# Redesigning a nanobody interface on an archaeal acylphosphatase

The target was an acylphosphatase from *Candidatus* Micrarchaeota.

Target sequence: MVFAIHIQVFGAVQGVFFRANTQAMASKLNLVGWVTNKKDGSVEILAEGSRSSLEKLLEWCYHGPENAHVKELEFAWVEPKNNSKEFSVIR

Starting nanobody sequence: EVQLVESGGGLVQTGDSLRLSCAASGSSSTFIYMAWFRQAPGKQRELVARVLSSGSTNYADFAKVRFTISRDTAKQTVYLQMSSLRPEDTAVYYCAVVDFAGQYWGQGTQVTVSS

Predicted starting complex, target first:
Amino acid sequence: MVFAIHIQVFGAVQGVFFRANTQAMASKLNLVGWVTNKKDGSVEILAEGSRSSLEKLLEWCYHGPENAHVKELEFAWVEPKNNSKEFSVIR
Amino acid sequence: EVQLVESGGGLVQTGDSLRLSCAASGSSSTFIYMAWFRQAPGKQRELVARVLSSGSTNYADFAKVRFTISRDTAKQTVYLQMSSLRPEDTAVYYCAVVDFAGQYWGQGTQVTVSS
């Protein structure tokens, strides 16, 4: 069964390899979707896959990579689009 | 359904201490994020302190020295110990918790610090 989650991460989260680490984590968890930087300084993620893998990704996002400082995180479970074949960093 | 009950607020004098409590109950017992926010009149809600499932804590600069966040996992309760209170700490304090189903907010507890 495929689930999808939308995550937005706020804080000192750009310029600290957040997107690259998200892609690595998501790929390891067999998730598809994307991660991008937003103009407001946040990082936005859409991920699809198993519920257990998505929960692990969400929990990791609260920590982030070593040099990130996550102040706030918003997330919602959303309908899967089923239109991704991999997990990509999008500009 | 997660429900939050905040307590411990009140009217105190400058220099006093207060301990805020937030007891969480409901169908989800796993909380990945627990936090205290505050909102003073005419101001935006701001983070005071947070604790993650890992035990990692973070504090706003104004809270670093004077406030301590902690949790009691057995009681599903998060605490904010506030020391050396100042009039600028006057605000409604909100408990926030997150599980894998969503985010939940308490109704808030008023803290008023008189000079």
């Amino acid at each position: 069964m495929v689930f999808a989650i939308h995550i937005q991460v706020f804080g000192a989260v750009q310029g600290v390899f957040f997107r690259a680490n998200t892609q690595a984590m998501a790929s390891k968890l067999n998730l598809v979707g994307w991660v991008t930087n937003k103009k407001d300084g946040s990082v936005e993620i859409l991920a699809e896959g198993s519920r257990s893998s998505l929960e692990k990704l969400l929990e990791w996002c609260y920590h982030g990579p070593e040099n990130a400082h996550v102040k706030e995180l918003e997330f919602a479970w959303v309908e899967p689009k089923n239109n991704s074949k991999e997990f990509s960093v999008i500009r | 359904e997660v429900q939050l009950v905040e307590s411990g607020g009140g009217l105190v004098q400058t220099g006093d201490s207060l301990r805020l409590s937030c007891a969480a109950s409901g169908s989800s017992s796993t909380f990945i994020y627990m936090a205290w926010f505050r909102q003073a009149p005419g101001k935006q809600r701001e983070l005071v302190a947070r604790v993650l499932s890992s035990g990692s804590t973070n504090y706003a600069d104004f809270a670093k020295v004077r406030f301590t966040i902690s949790r009691d996992t057995a009681k599903q309760t998060v605490y904010l110990q506030m020391s050396s209170l100042r009039p600028e700490d006057t605000a409604v304090y909100y408990c926030a918790v997150v599980d894998f189903a969503g985010q939940y907010w308490g109704q808030g507890t008023q803290v008023t610090v008189s000079s």

Residues are numbered sequentially along each chain as shown. Every structure and every outcome described here was computed, not measured, so all statements about binding are predictions.

## The third loop at Phe75 and Glu55

The first design carried two edits in the third binding loop (CDR3), Val98→Glu and Gly102→Ser. It scored below the reference, which here was the starting nanobody. Val98 had packed against the target's Phe75, and Gly102 had only grazed the same ring. With the edits, the prediction gave no placement reliable enough to read contacts from. A likely reason is that glutamate set a charge against an aromatic surface that had suited a small hydrophobic side chain.

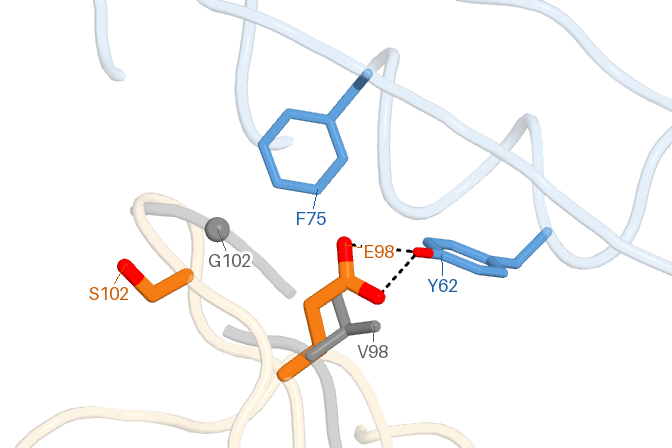
Val98→Glu and Gly102→Ser near target residues Tyr62 and Phe75, with the old side chains in gray, the new ones in orange and the target in blue. Dashes in these pictures mark polar contacts in a single prediction; some don't hold up in repeat predictions, and the text doesn't count them.

Next came Arg50→Trp, in CDR2, together with Phe100→Ala, in CDR3. This design scored far below the reference, which stayed unchanged. Arg50 had made only slight contact with the target's Tyr62 and Val70. Phe100 had packed on Glu55, while its backbone hydrogen-bonded to Arg51 and Trp77. The new contacts could not be read with confidence. Alanine offers Glu55 neither an aromatic ring nor a polar group, which may have contributed, but the two edits were not separated.

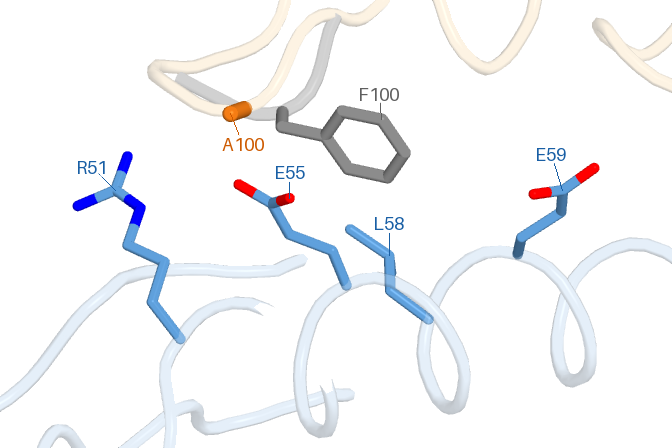
Phe100→Ala near target residues Arg51, Glu55, Leu58 and Glu59.

Tyr33→Phe in CDR1 was then paired with Phe100→Tyr, so that one position lost a hydroxyl and the other gained one. The pair scored below the reference and was not kept. Tyr33 had packed on the target's Tyr62, and Phe100 had held the contacts already described. No dependable arrangement emerged for either replacement, and the earlier contacts do not explain why such small changes should cost so much.

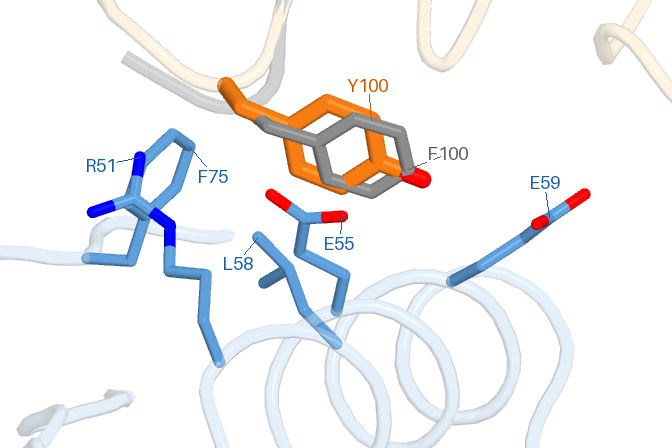
Phe100→Tyr near target residues Arg51, Glu55, Leu58, Glu59 and Phe75.

## The helix face at Leu58, Tyr62 and His63

Two CDR2 edits followed, Leu52→Tyr and Ser54→Gln. Together they scored below the reference, so the starting nanobody was retained. Leu52 had packed on the target's Tyr62 and His63, with Ser54 lightly touching His63. How the new side chains sat remained uncertain. Both are larger than those they replaced, and this part of the interface may have had little room for them.

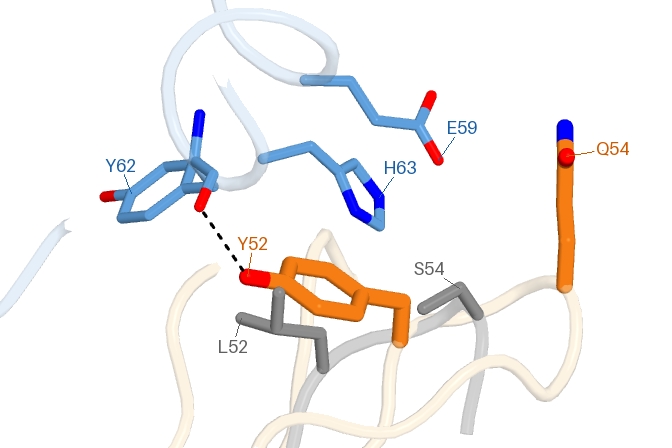
Leu52→Tyr and Ser54→Gln near target residues Glu59, Tyr62 and His63.

In the next design, Ile32→Val in CDR1 accompanied Gln103→Pro in CDR3. It fell far below the reference and was set aside. Ile32 had packed on the target's Leu58 and Tyr62; Gln103 had lightly touched Leu73 and Phe75. The model was too unsure of the complex to show what replaced these contacts. Valine is smaller than isoleucine and may have covered the helix less fully, although the proline could equally have been responsible.

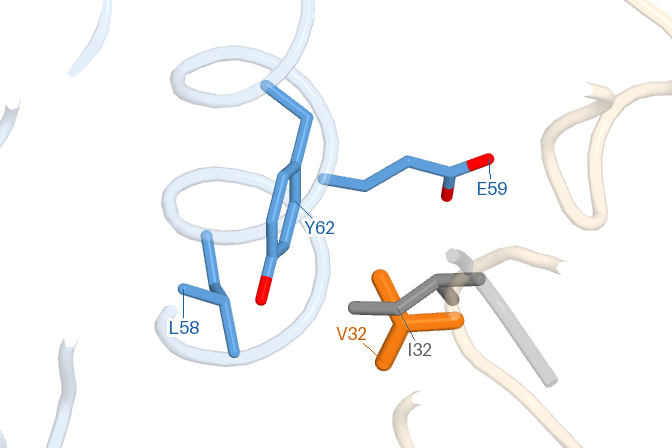
Ile32→Val near target residues Leu58, Glu59 and Tyr62.

Ile32→Trp and Tyr33→Phe changed neighboring residues of CDR1. The result was again far below the reference, which did not change. Both original side chains had packed on the target's Tyr62, and Ile32 had also reached Leu58. No trustworthy pose was available for the pair. Tryptophan is much bulkier than isoleucine, so crowding against the helix is a plausible inference.

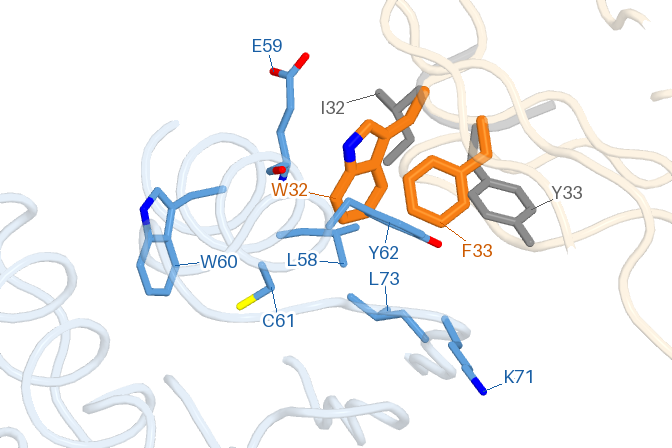
Ile32→Trp and Tyr33→Phe laid onto the earlier design's pose, near target residues including Leu58, Tyr62 and Leu73.

## Position 100 and its surroundings

Phe100→Leu was combined with Gly102→Tyr, both in CDR3. This design scored below the reference and was not carried forward. Phe100 had packed on the target's Glu55 and made backbone hydrogen bonds to Arg51 and Trp77, while Gly102 had just brushed Phe75. The predicted placement was too uncertain to compare. Tyrosine put a large ring where there had been no side chain, which may have caused crowding.

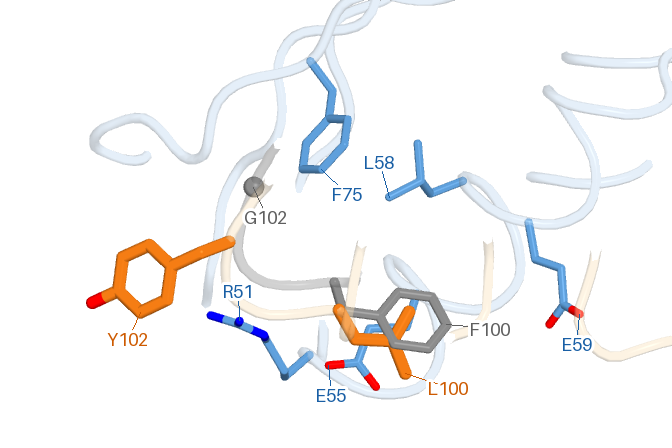
Phe100→Leu and Gly102→Tyr near target residues Arg51, Glu55, Leu58, Glu59 and Phe75.

Leu52→Ala and Phe100→Glu were tried next, and the outcome was far below the reference, still the starting nanobody. The first edit shortened a side chain that had packed on the target's Tyr62 and His63. The second placed an acid where phenylalanine had packed on Glu55. No settled pose resulted. Repulsion between two negative charges is a reasonable suspicion, though the loss of leucine's bulk was never tested apart from it.

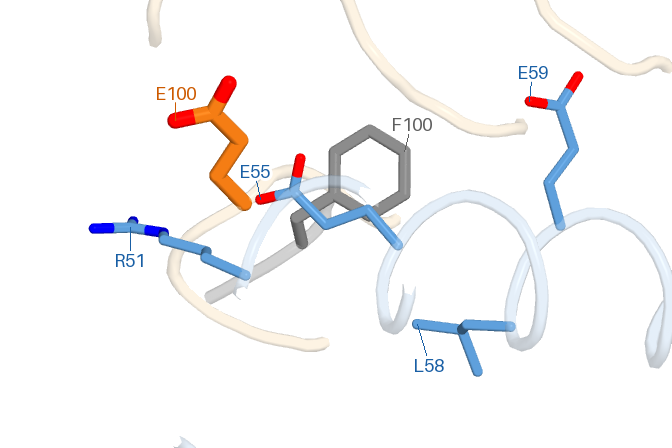
Phe100→Glu near target residues Arg51, Glu55, Leu58 and Glu59.

## The first loop and the far end of the third

Ile32→Leu in CDR1 was joined by Gln103→Lys in CDR3. This design scored above the reference and replaced it. Leu32 kept the packing on the target's Leu58 and Tyr62 and added Glu59. Lys103, where glutamine had made only light contact with Leu73 and Phe75, now formed a salt bridge with Glu72. The pairing of opposite charges may have helped, but the leucine could have contributed as much.

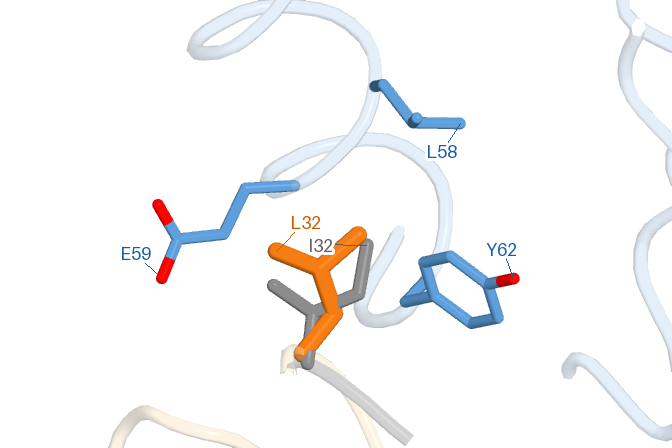
Ile32→Leu near target residues Leu58, Glu59 and Tyr62.

From this new reference, Asp99→Asn and Phe100→Ser were introduced side by side in CDR3. They scored far below it, and neither was kept. Asp99 had barely met the target's Phe75. Phe100 had packed on Glu55, with a backbone hydrogen bond to Trp77. The new contacts could not be established. In this version of the interface, the much smaller serine may have left Glu55 less well covered.

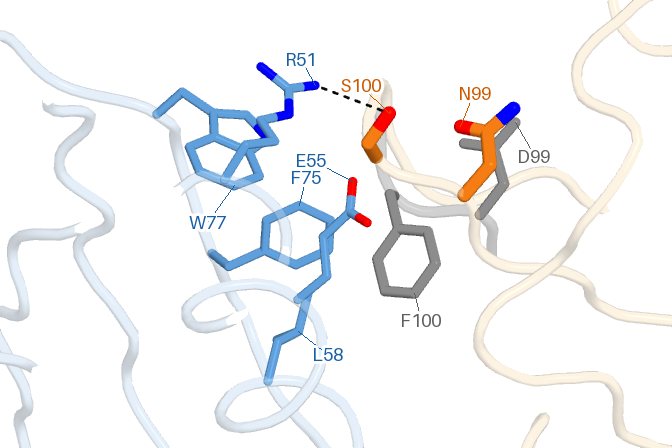
Phe100→Ser and Asp99→Asn near target residues Arg51, Glu55, Leu58, Phe75 and Trp77.

## Arg50 and the strand at Val70

Arg50→Val and Leu52→Tyr altered two CDR2 positions at once. The design scored far below the reference, leaving it in place. In the reference, the Arg50 side chain hydrogen-bonded to the backbone of the target's Val70, and Leu52 packed on Tyr62 and His63. No reliable replacement contacts were predicted. Valine's side chain cannot hydrogen-bond, so the loss of that link probably mattered, with tyrosine at position 52 a second possible cause.

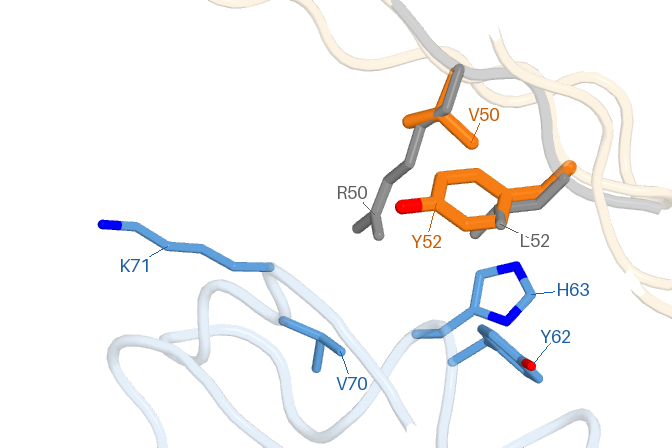
Leu52→Tyr and Arg50→Val laid onto the earlier design's pose, near target residues Tyr62, His63, Val70 and Lys71.

Arg50→Tyr was then coupled with Phe100→Val. This combination, too, came out far below the reference and was dropped. It changed both the arginine bonded to the target's Val70 and the phenylalanine packed on Glu55. The prediction left their replacements unresolved. Tyrosine can hydrogen-bond but lacks arginine's charge and length, so it may not have made the same link.

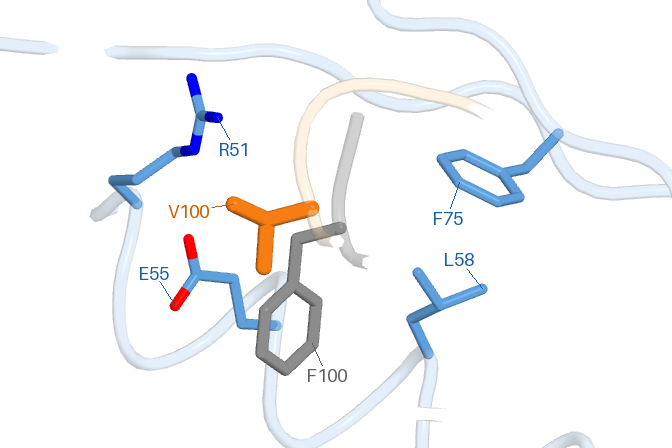
Phe100→Val near target residues Arg51, Glu55, Leu58 and Phe75.

## Positions 33 and 99

Tyr33→Met in CDR1 and Asp99→Asn in CDR3 formed the next design. It scored above the reference and became the new one. Yet Met33 touched the target's Tyr62 only lightly, where tyrosine had packed on it. Asn99 met Phe75 as faintly as aspartate had, and the salt bridge from Lys103 to Glu72 was no longer seen. The contacts therefore do not account for the gain.

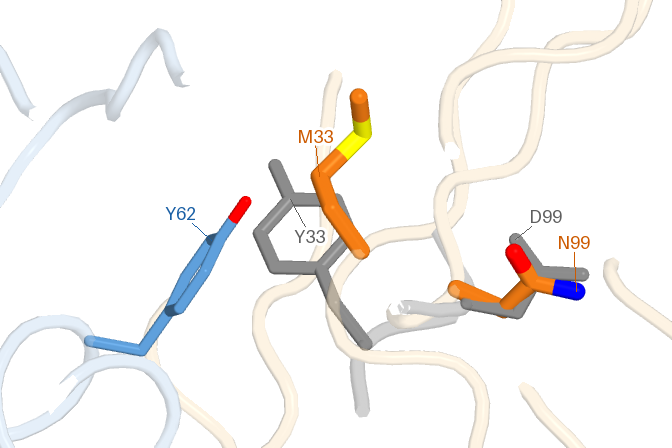
Tyr33→Met and Asp99→Asn near target residue Tyr62.

## The second loop along Glu59 and His63

Four edits arrived together: Ser53→Leu, Ser56→Ile and Asn58→Asp in CDR2, and Phe100→Ser in CDR3. The design scored above the reference and took its place. The nanobody shifted on the target, and many contacts changed with it. Position 53, which had grazed Tyr62 and His63, now made a backbone hydrogen bond to Glu59. Ile56 packed on His63, whereas serine had lightly touched His69 and Val70. Asp58 exchanged packing on Lys71 for a hydrogen bond to His63, and also packed on it. Ser100 hydrogen-bonded to Glu55 and kept both its packing there and its backbone bond to Trp77, while phenylalanine's packing on Leu58 and Glu59 was lost. Among unedited residues, Arg50 gained packing on Tyr62 and a side-chain hydrogen bond to its backbone, and Leu52 moved from Tyr62 to Glu59. The added polar contacts may explain the gain, but no single edit can be credited.

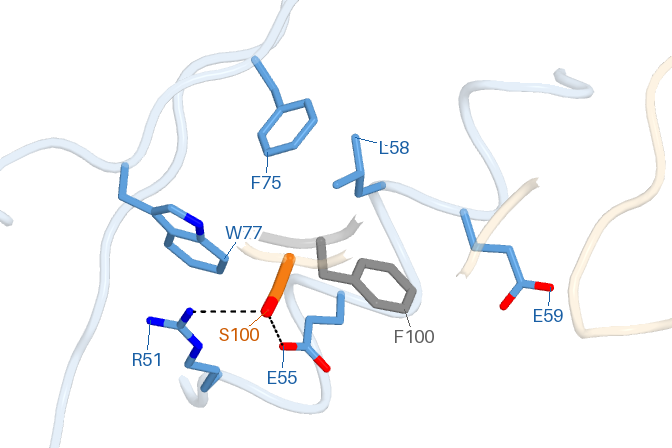
Phe100→Ser near target residues Arg51, Glu55, Leu58, Glu59, Phe75 and Trp77.

Ser54→His and Ser100→Glu were made on this latest reference. They scored far below it, so both serines stayed. Ser54 had hydrogen-bonded to the target's Glu59 through both its backbone and its side chain, and Ser100 had done so to Glu55. No confident arrangement replaced these bonds. Glutamate at position 100 would have faced Glu55 with a like charge, a probable but unisolated cause.

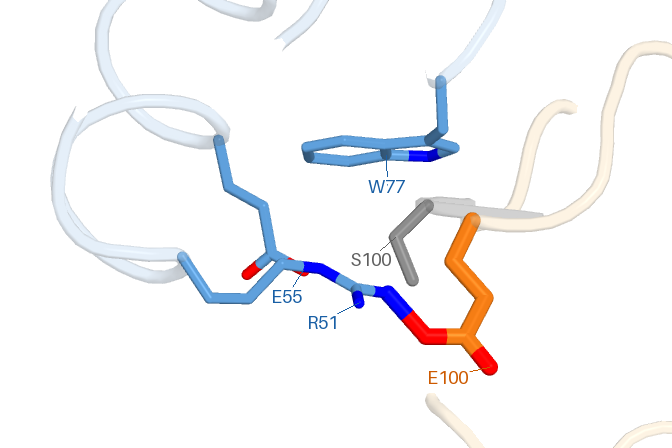
Ser100→Glu near target residues Arg51, Glu55 and Trp77.

Arg50→Glu and Ser100→Met were also tested together. The design scored far below the reference, which again stood. Arg50 had packed on the target's Tyr62 and Val70 and hydrogen-bonded to the backbone of both, while Ser100 had bonded to Glu55. The new pose could not be trusted. Reversing the charge at position 50 probably disrupted the arginine's contacts, though methionine also removed serine's hydroxyl.

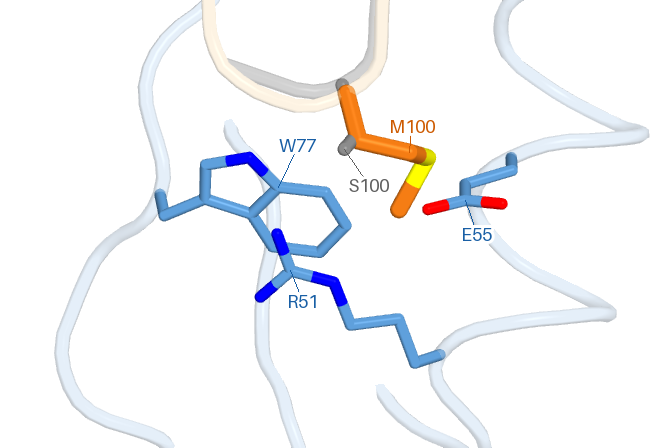
Ser100→Met laid onto the earlier design's pose, near target residues Arg51, Glu55 and Trp77.

## The overall interface and what the target favors

The best design overall was the one that brought in Leu53, Ile56, Asp58 and Ser100, on top of Leu32, Met33, Asn99 and Lys103. It scored far above the starting nanobody, although its predicted interface was only moderately confident.

Final nanobody sequence: EVQLVESGGGLVQTGDSLRLSCAASGSSSTFLMMAWFRQAPGKQRELVARVLLSGITDYADFAKVRFTISRDTAKQTVYLQMSSLRPEDTAVYYCAVVNSAGKYWGQGTQVTVSS

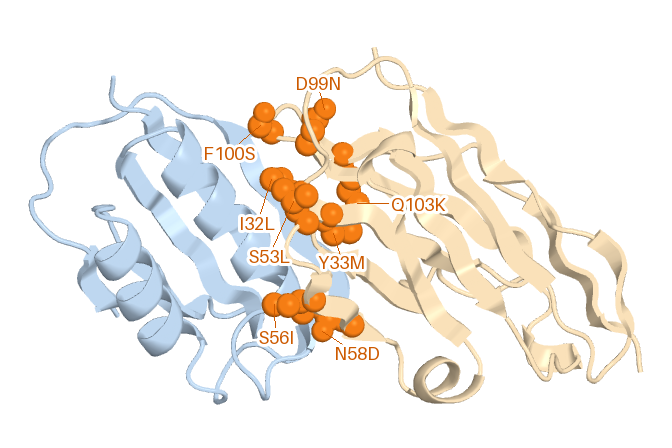
The whole final complex, with the target in pale blue, the nanobody in pale orange and the side chains that differ from the start as orange spheres.

The predictions favor a binder that sets modest hydrophobic side chains against the helix and polar groups beside its exposed acids. Leucine suited position 32, near the target's Leu58, whereas valine and tryptophan appeared only in losing designs. Leucine also seems the safer choice at position 52, where tyrosine and alanine fared poorly. Arginine is favored at position 50, where its long, charged side chain can reach the backbone of Tyr62 and Val70; tryptophan, valine, tyrosine and glutamate all appeared in designs that lost.

Small polar side chains fit beside the acids, with Ser54 at Glu59 and Ser100 at Glu55. Serine at position 100 depended on its surroundings, however, failing in one design before succeeding in another with a shifted pose. Glutamate lost there in both settings and is best avoided. Near His63, Ile56 and Asp58 look useful but were never tested singly. At Phe75, valine at position 98 is preferred to glutamate, and glycine at 102 to serine or tyrosine. Nearly every edit was tried with a partner, so these remain preferences drawn from combinations, not proven effects of single residues.